The target is a Mor transcription activator domain-containing protein from Bacteroidota.

Target sequence: MTENRKHILDRFQEHLNLSYGTYCERHGIPESLPGLITFLIDQGLIPPVAVKRYAVLKEFEELYPAQGNHKTRTVNTLADKFNIPERTIWGILKYREQKGKGKAGK

Starting binder sequence: DEDEDDAEERRELRQLAEDALNLARDFLRFNGVDDPDAIEVLEAMERDILRRIGDLSRSEVFRMLTSLFAYVIFYIAEDDEEEEAEERRRRRH

Here is the predicted structure of the unmutated complex.
Amino acid sequence: MTENRKHILDRFQEHLNLSYGTYCERHGIPESLPGLITFLIDQGLIPPVAVKRYAVLKEFEELYPAQGNHKTRTVNTLADKFNIPERTIWGILKYREQKGKGKAGK
Amino acid sequence: DEDEDDAEERRELRQLAEDALNLARDFLRFNGVDDPDAIEVLEAMERDILRRIGDLSRSEVFRMLTSLFAYVIFYIAEDDEEEEAEERRRRRH
């Protein structure tokens, strides 16, 4: 339900807003963008799989045209760079494609 | 009168807000979010932050950015949970 979802989100935002500011004040450090991201990660709020998707796909988008649109070569390069299995990168690419095709229907 | 220091801080806050908004947009995009309703909410938050950036304190900027990231995190977590539940149903067949 959109209404119920909105209420949960509003409460989540309200608690999180106060938490980061309070954390910074308590530790005597200035608020910063890297600090906010680190705080969210330390709180366990950012799913590790979502971070991995972001990092891999952002680098793929930049590297793929630079390597002549060669998908397999790009995957191999990223696997070496991130020190993760090639199958994990192929899985992330498949995830992105499945999300797009699932909404378009067949 | 430290007008130039204030102007430099305003520029830094604006750049920081723009960087955070680009990160939020990219984070949604790379996690497969192309839902028009989700994008519309994100864009409304962007407009509010950038319209007000000249008058917001540093703390106010970070509270708004935190709300932005809370939205992004919430949406991705719910979208992934929905997809996992659907995949489990298909596996049972």

All structures and effects on binding here are a model's predictions, and none was measured.

## Step 1: F30Y+A70Y

Binder F30 lay against target Y54, L57, K58 and E61, and binder A70 against target F12 and Q13. F30Y+A70Y vs. the running best, here the starting design: predicted to be about equivalent, so not kept.

Y30 added a hydrogen bond to target E61, and Y70 reached target L9 and L16. Contacts with target L33 and L36 slipped elsewhere, perhaps offsetting these gains.

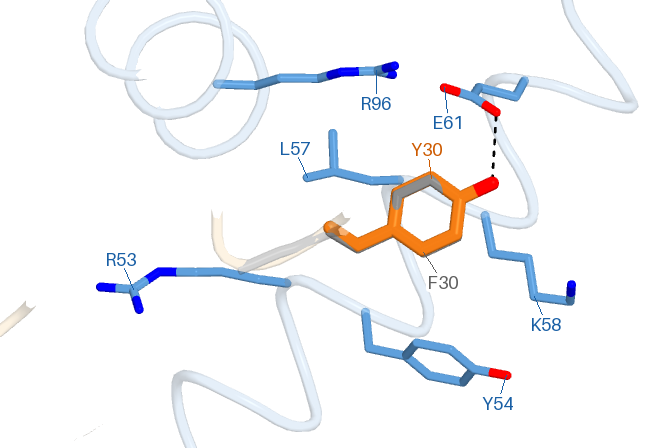
F30Y near target Y54, L57, K58 and E61, with the old side chain gray, the new one orange and target residues blue. The close-ups each come from a single predicted structure, whose polar contacts are dashed; the text goes by what most predictions agree on, which may be fewer bonds.

## Step 2: D34N+F62M

Binder loop residue D34 grazed target K103, and F62, in helix 3, touched target Y20, E31, S32 and L33. The pair was flagged as a possible affinity gain in the model and became the running best.

N34 settled against target K103, while M62 traded target Y20 and L33 for L36. Binder D37 gained a salt bridge to target R5. Flexible methionine may have let helix 3 seat better, though neither change was isolated.

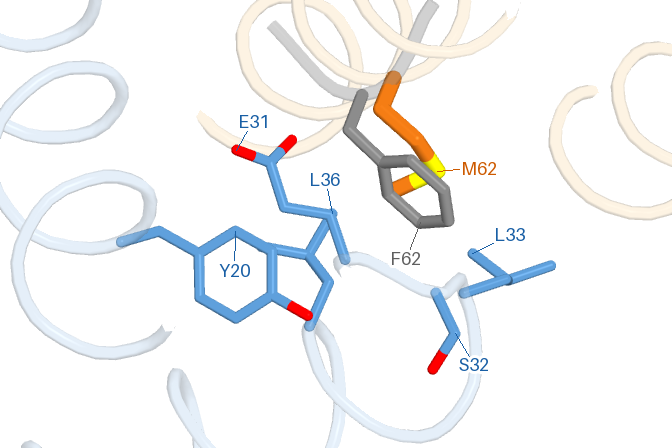
F62M among target Y20, E31, S32, L33 and L36.

## Step 3: A20R+F27P+A70S+E83L

Binder A20 touched target L33, F27 met target I46, A50, V51 and Y54, A70 met target F12 and Q13, and E83 paired with target K99. With these changes in place, the binder was predicted to underperform the running best by far, and they were dropped.

No reliable bound arrangement emerged. Proline is a plausible culprit, since it removes a well-embedded ring and disrupts helix 1.

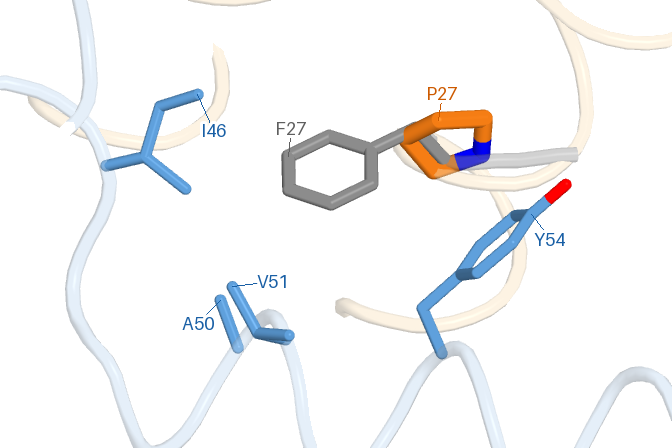
F27P beside target I46, A50, V51 and Y54.

## Step 4: D26V+G32K

Binder D26 rested on target Y54 and formed a salt bridge with target K58, while loop residue G32 skimmed target Y95, K99 and K103. Predicted engagement of the target waned sharply, and the variant was discarded.

The model could not place it with confidence. Valine cannot form the salt bridge, and lysine brings positive charge toward target lysines, so either could have hurt.

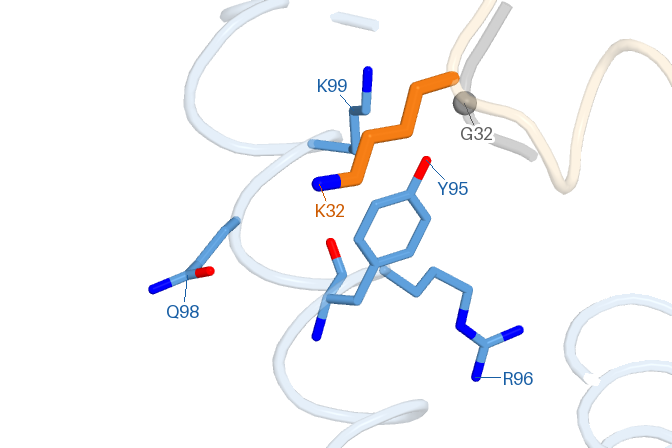
G32K near target Y95, R96, Q98 and K99, with the variant overlaid on the earlier design's pose.

## Step 5: F69L+I73V

In helix 3, binder F69 touched target L33, I37 and L40, and I73 touched target F12, L40, L45 and I46. Against the running best, predicted binding was about equivalent, and neither change was kept.

L69 met target L36 and L40, and V73 retained target F12 and L45. This greasy patch apparently accepted smaller hydrophobic side chains.

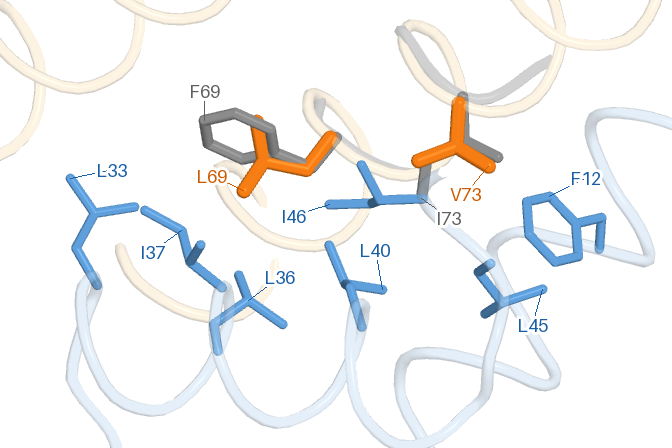
F69L+I73V among target F12, L33, L36, I37, L40, L45 and I46.

## Step 6: F30L+N34D

Binder F30 spanned target Y54, L57, K58 and E61, and N34 leaned on target K103. The computed flag was a possible no-op for affinity, so the running best stayed.

L30 lost only target E61, suggesting that an aromatic ring was dispensable here. D34 formed a salt bridge with target K103. The tie after restoring D34 hinted that F62M had mattered more in step 2.

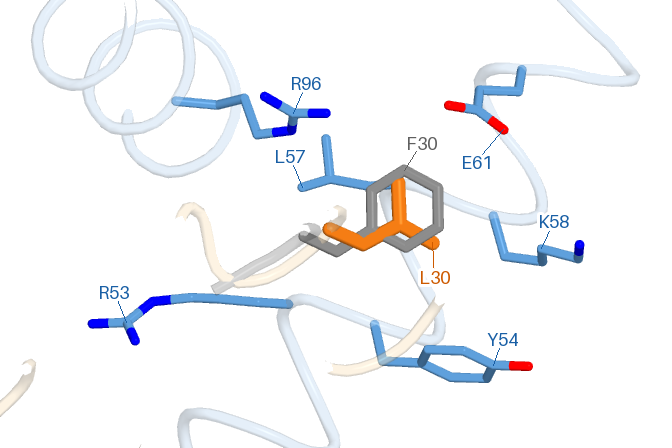
F30L near target Y54, L57, K58 and E61.

## Step 7: A20L+D35H

Binder A20 faced target L33, and loop residue D35 formed a salt bridge with target R5. With A20L+D35H in place, the binder fell far short of the running best in the prediction and was set aside.

H35 found no lasting partner. L20 still touched target L33, but binder L23 and F69 lost target I37 and L33, respectively. The larger side chain may have wedged the surfaces apart.

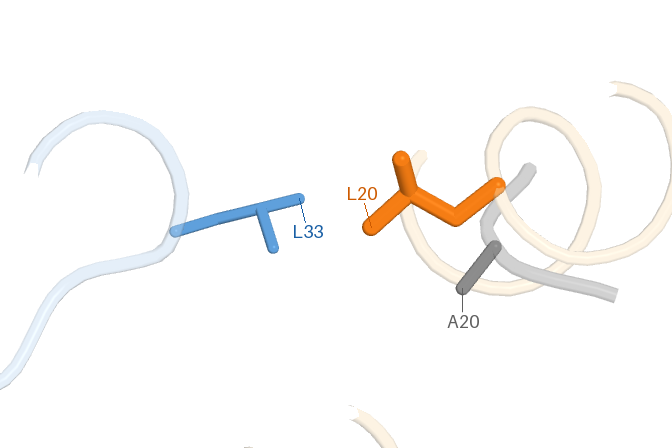
A20L next to target L33.

## Step 8: I73V+D80L

Binder I73 touched target F12, L40, L45 and I46, while D80 had no stable partner. Modelled engagement intensified, and this variant became the running best.

V73 kept only target L45, but L80 covered target P47 and V49. Binder I76 also reached target P47, and binder E83 paired with target R53. Since I73V had been part of a tie in step 5, the new hydrophobic contact from L80 seemed the likelier cause.

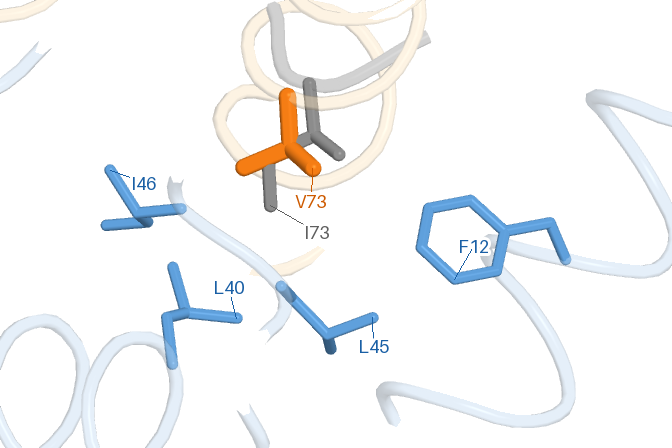
I73V among target F12, L40, L45 and I46.

## Step 9: R63I+E83F

Binder R63 made a backbone hydrogen bond to target N17. Binder E83 formed salt bridges with target R53 and K99 and hydrogen-bonded to target Y95. R63I+E83F vs. the running best: weaker by prediction, and dropped.

I63 only brushed target N17, and F83 kept just a nonpolar contact with target Y95. Removing an acid from this basic patch probably contributed.

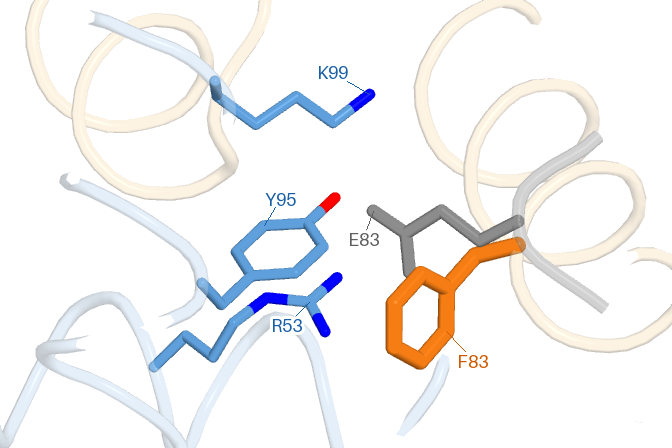
E83F near target R53, Y95 and K99.

## Step 10: D26A+D35P+M62L+S67M

Binder D26 and D35 paired with target K58 and R5, respectively. Binder M62 touched target E31 and S32, and S67 hydrogen-bonded to target Q13 and N17. The set was flagged as a possible large loss of predicted affinity and was rejected.

Both salt bridges vanished, as did the bond from position 67 to target N17, while L62 kept methionine's partners. The combined polar losses may explain the drop.

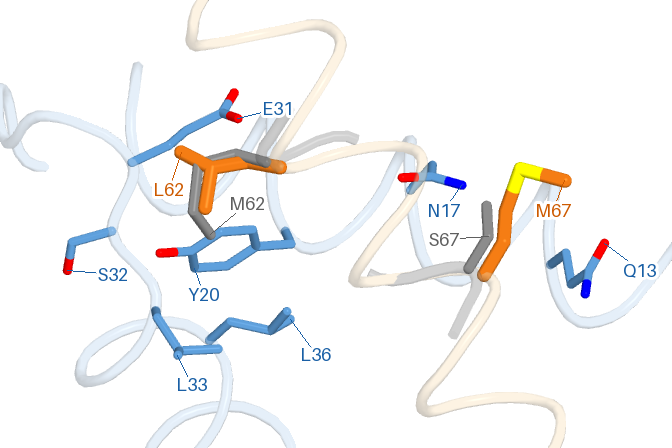
M62L+S67M near target Q13, N17, E31 and S32.

## Step 11: D37S+M62E

Binder D37, in helix 2, bonded to the backbone of target M1 and paired with target R5. Binder M62 lay against target E31 and S32. With both changes in place, the binder was predicted to trail the running best badly, and neither was kept.

S37 let go of the target. E62 kept the same neighbors, which put a negative charge beside target E31. Both the lost attraction and the added repulsion were plausible causes.

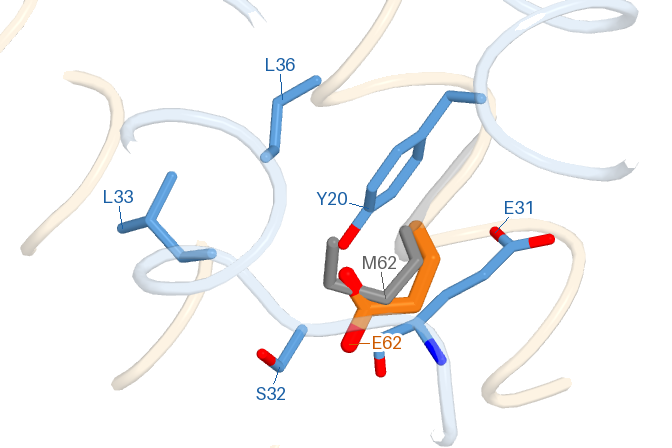
M62E near target Y20, E31, S32, L33 and L36.

## Step 12: F27L+I76A

Binder F27 sat among target I46, A50, V51 and Y54, and I76 touched target P47. Computed engagement waned steeply, so the running best stood.

L27 reached only target Y54, A76 lost contact, and binder N31 lost its bond to the backbone of target A50. Leucine probably underfilled the space the ring had occupied, though I76A may have shared the cost.

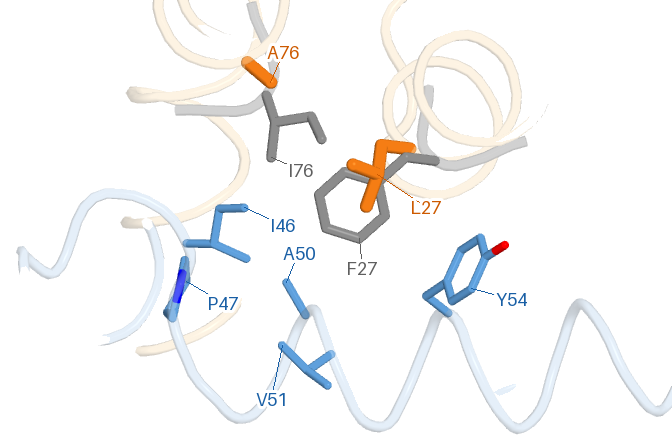
F27L+I76A among target I46, P47, A50, V51 and Y54.

## Step 13: A7L+R58H+Y71A+A77N

Binder Y71 touched target L9 and hydrogen-bonded to target D10, while binder A7, R58 and A77 had no consistent partners. This set vs. the running best: predicted to be stronger, and all four changes were carried forward.

N77 bonded to the backbone of target L45 and met target P47. A71 retained target L9, H58 grazed target E31, and L7 stayed off the interface. The new backbone bond and reduced bulk at position 71 may have improved the seating of helix 3, but no change was isolated.

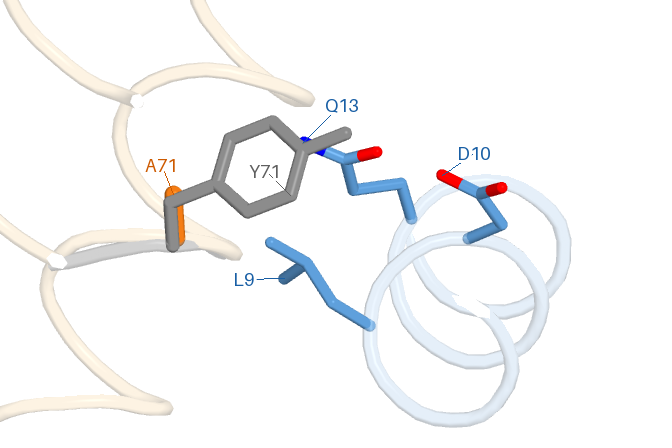
Y71A near target L9, D10 and Q13.

## Step 14: D26I+F30W+S67T+V73W

Binder D26 paired with target K58, and F30 lay along target Y54, L57, K58 and E61. Binder S67 bonded to target Q13 and N17, and V73 touched target F12 and L45. The model's flag was a possible large affinity loss, and the set was dropped.

W30 and T67 preserved their predecessors' contacts, but I26 lacked the salt bridge. W73 shifted to target I46, P47 and A50, while binder F27 lost target I46 and A50, suggesting that tryptophan had crowded it out.

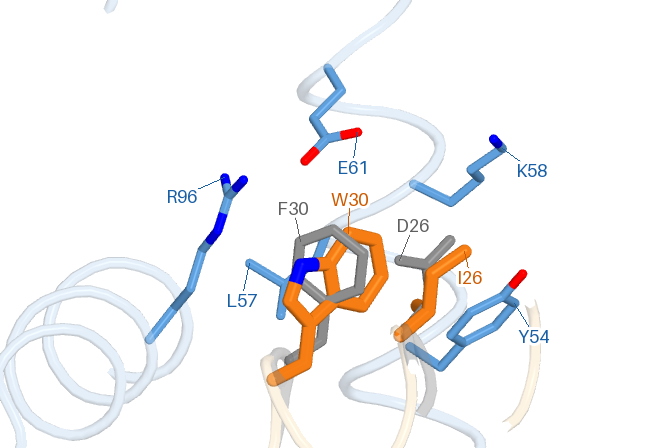
D26I+F30W near target Y54, L57, K58 and E61.

## Step 15: D6N+I76V

Binder D6 was off the interface, and I76 rested on target P47. With D6N+I76V in place, the binder roughly matched the running best in predicted binding and was not adopted.

N6 remained unengaged, and V76 lightly touched target P47 and A50. A modest trim at position 76 seemed affordable.

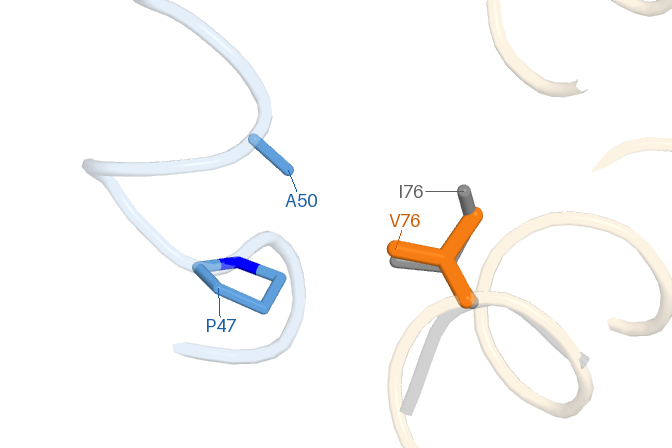
I76V beside target P47 and A50.

## Step 16: F30W+A70W+N77M+E78Q

Binder F30 covered target Y54, L57, K58 and E61, and A70 faced target F12, Q13 and L16. Binder N77 bonded to the backbone of target L45, and E78 paired with target R5. Predicted engagement fell off heavily, and the variant was discarded.

The complex could not be modelled reliably. Tryptophan might have exceeded the room that accepted tyrosine in step 1, but the polar groups changed at 77 and 78 could also have mattered.

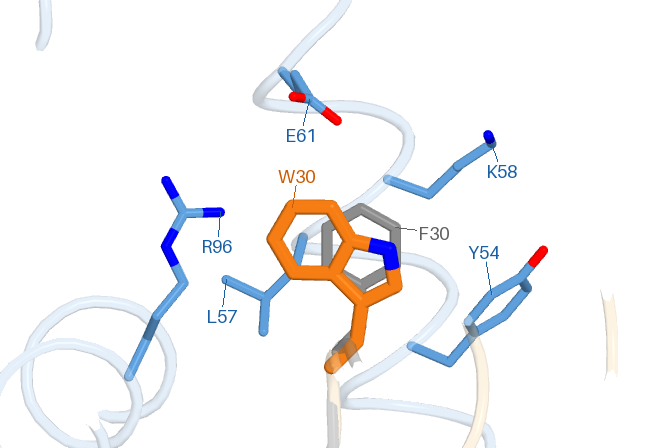
F30W near target Y54, L57, K58, E61 and R96.

## Step 17: N34H+M45Q

Binder N34 and M45 made only glancing contact with target K103 and Q13, respectively. Against the running best, computed binding was about equivalent, so nothing was kept.

H34 lay more fully against target K103, and Q45 still only skimmed target Q13. Both positions appeared peripheral.

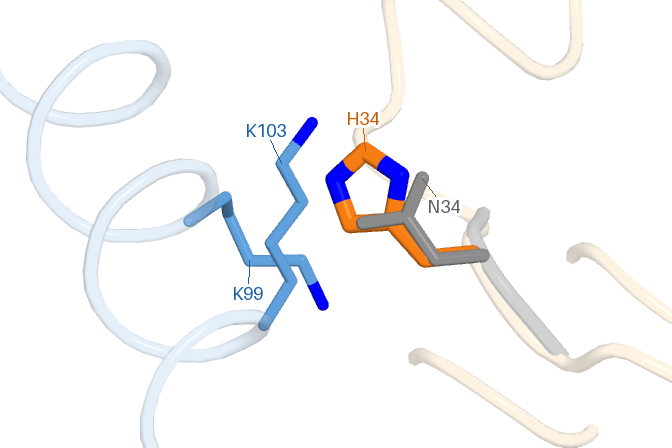
N34H near target K99 and K103.

## Step 18: D35S+V73A

Binder D35 paired with target R5, and V73 touched target F12 and L45. The prediction flagged a possible no-op for affinity, leaving the running best in place.

S35 lost the salt bridge, and A73 kept only faint contacts, while binder F69 gained target L40. Binder D37 and E78 may have sufficed for target R5. Losing the D35 bridge therefore seemed an unlikely sole explanation for steps 7 and 10.

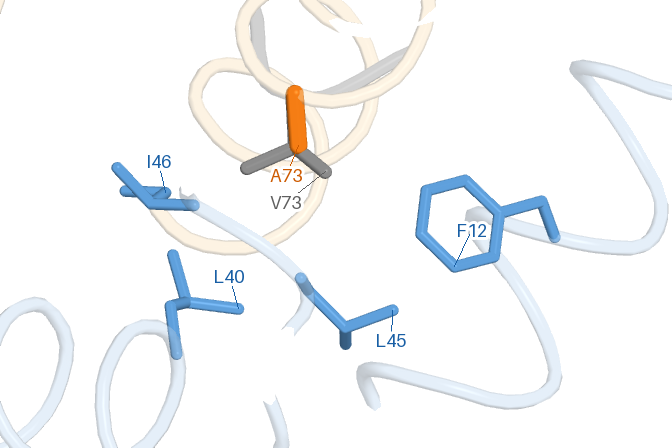
V73A among target F12, L40, L45 and I46.

## Step 19: A20N+S67A

Binder A20 touched target L33, and S67 hydrogen-bonded to target Q13 and N17. With A20N+S67A in place, the binder was predicted to underperform the running best and was rejected.

A67 lost the bond to target N17. N20 still met target L33, but binder L23 lost target I37, as in step 7, again suggesting crowding at position 20.

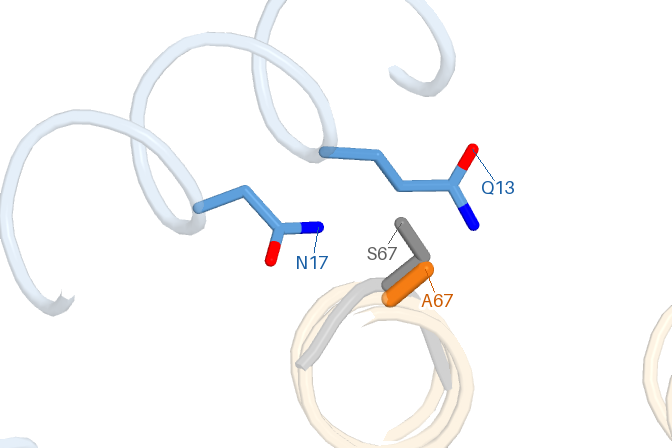
S67A beside target Q13 and N17.

## Final design

The best design came from step 13 and carried A7L+D34N+R58H+F62M+Y71A+I73V+A77N+D80L. It was predicted to bind far better than the start, with a confidently modelled interface.

Final binder sequence: DEDEDDLEERRELRQLAEDALNLARDFLRFNGVNDPDAIEVLEAMERDILRRIGDLSHSEVMRMLTSLFAAVVFYINEDLEEEEAEERRRRRH

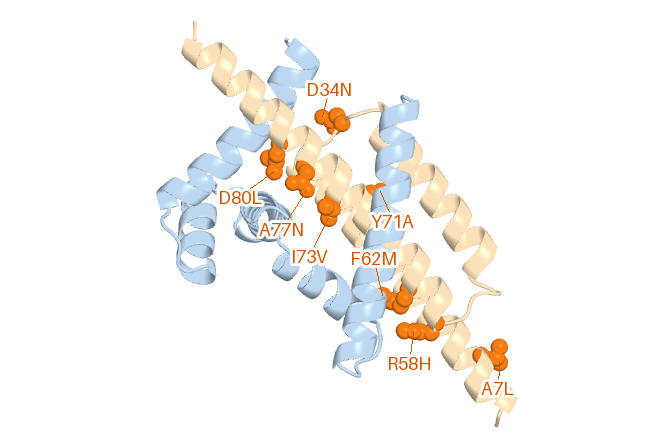
The final complex, with the target pale blue, the binder pale orange and side chains that differ from the start as orange spheres.

## What the predictions favor

These preferences are inferred, since every step combined changes. On binder helix 1, the predictions favor phenylalanine at 27, filling the space among target I46, A50, V51 and Y54, and a small residue at 20 against target L33. Every variant that replaced F27, A20 or D26, the partner of target K58, fared worse. Position 30 accepts phenylalanine, tyrosine or leucine.

On binder helix 3, they favor methionine at 62, serine at 67 for target Q13 and N17, and hydrophobic residues at 69 and 73, where smaller ones are tolerated. Asparagine at 77 suits the backbone of target L45, and leucine at 80 suits target P47 and V49. Acids are favored at binder 37 for target R5 and at binder 83 for target R53 and K99, while binder 34 and 35 are more forgiving.

The changes to avoid, on these predictions, are proline within helix 1, tryptophan at binder 30, 70 or 73, and like charges placed beside target E31 or K99.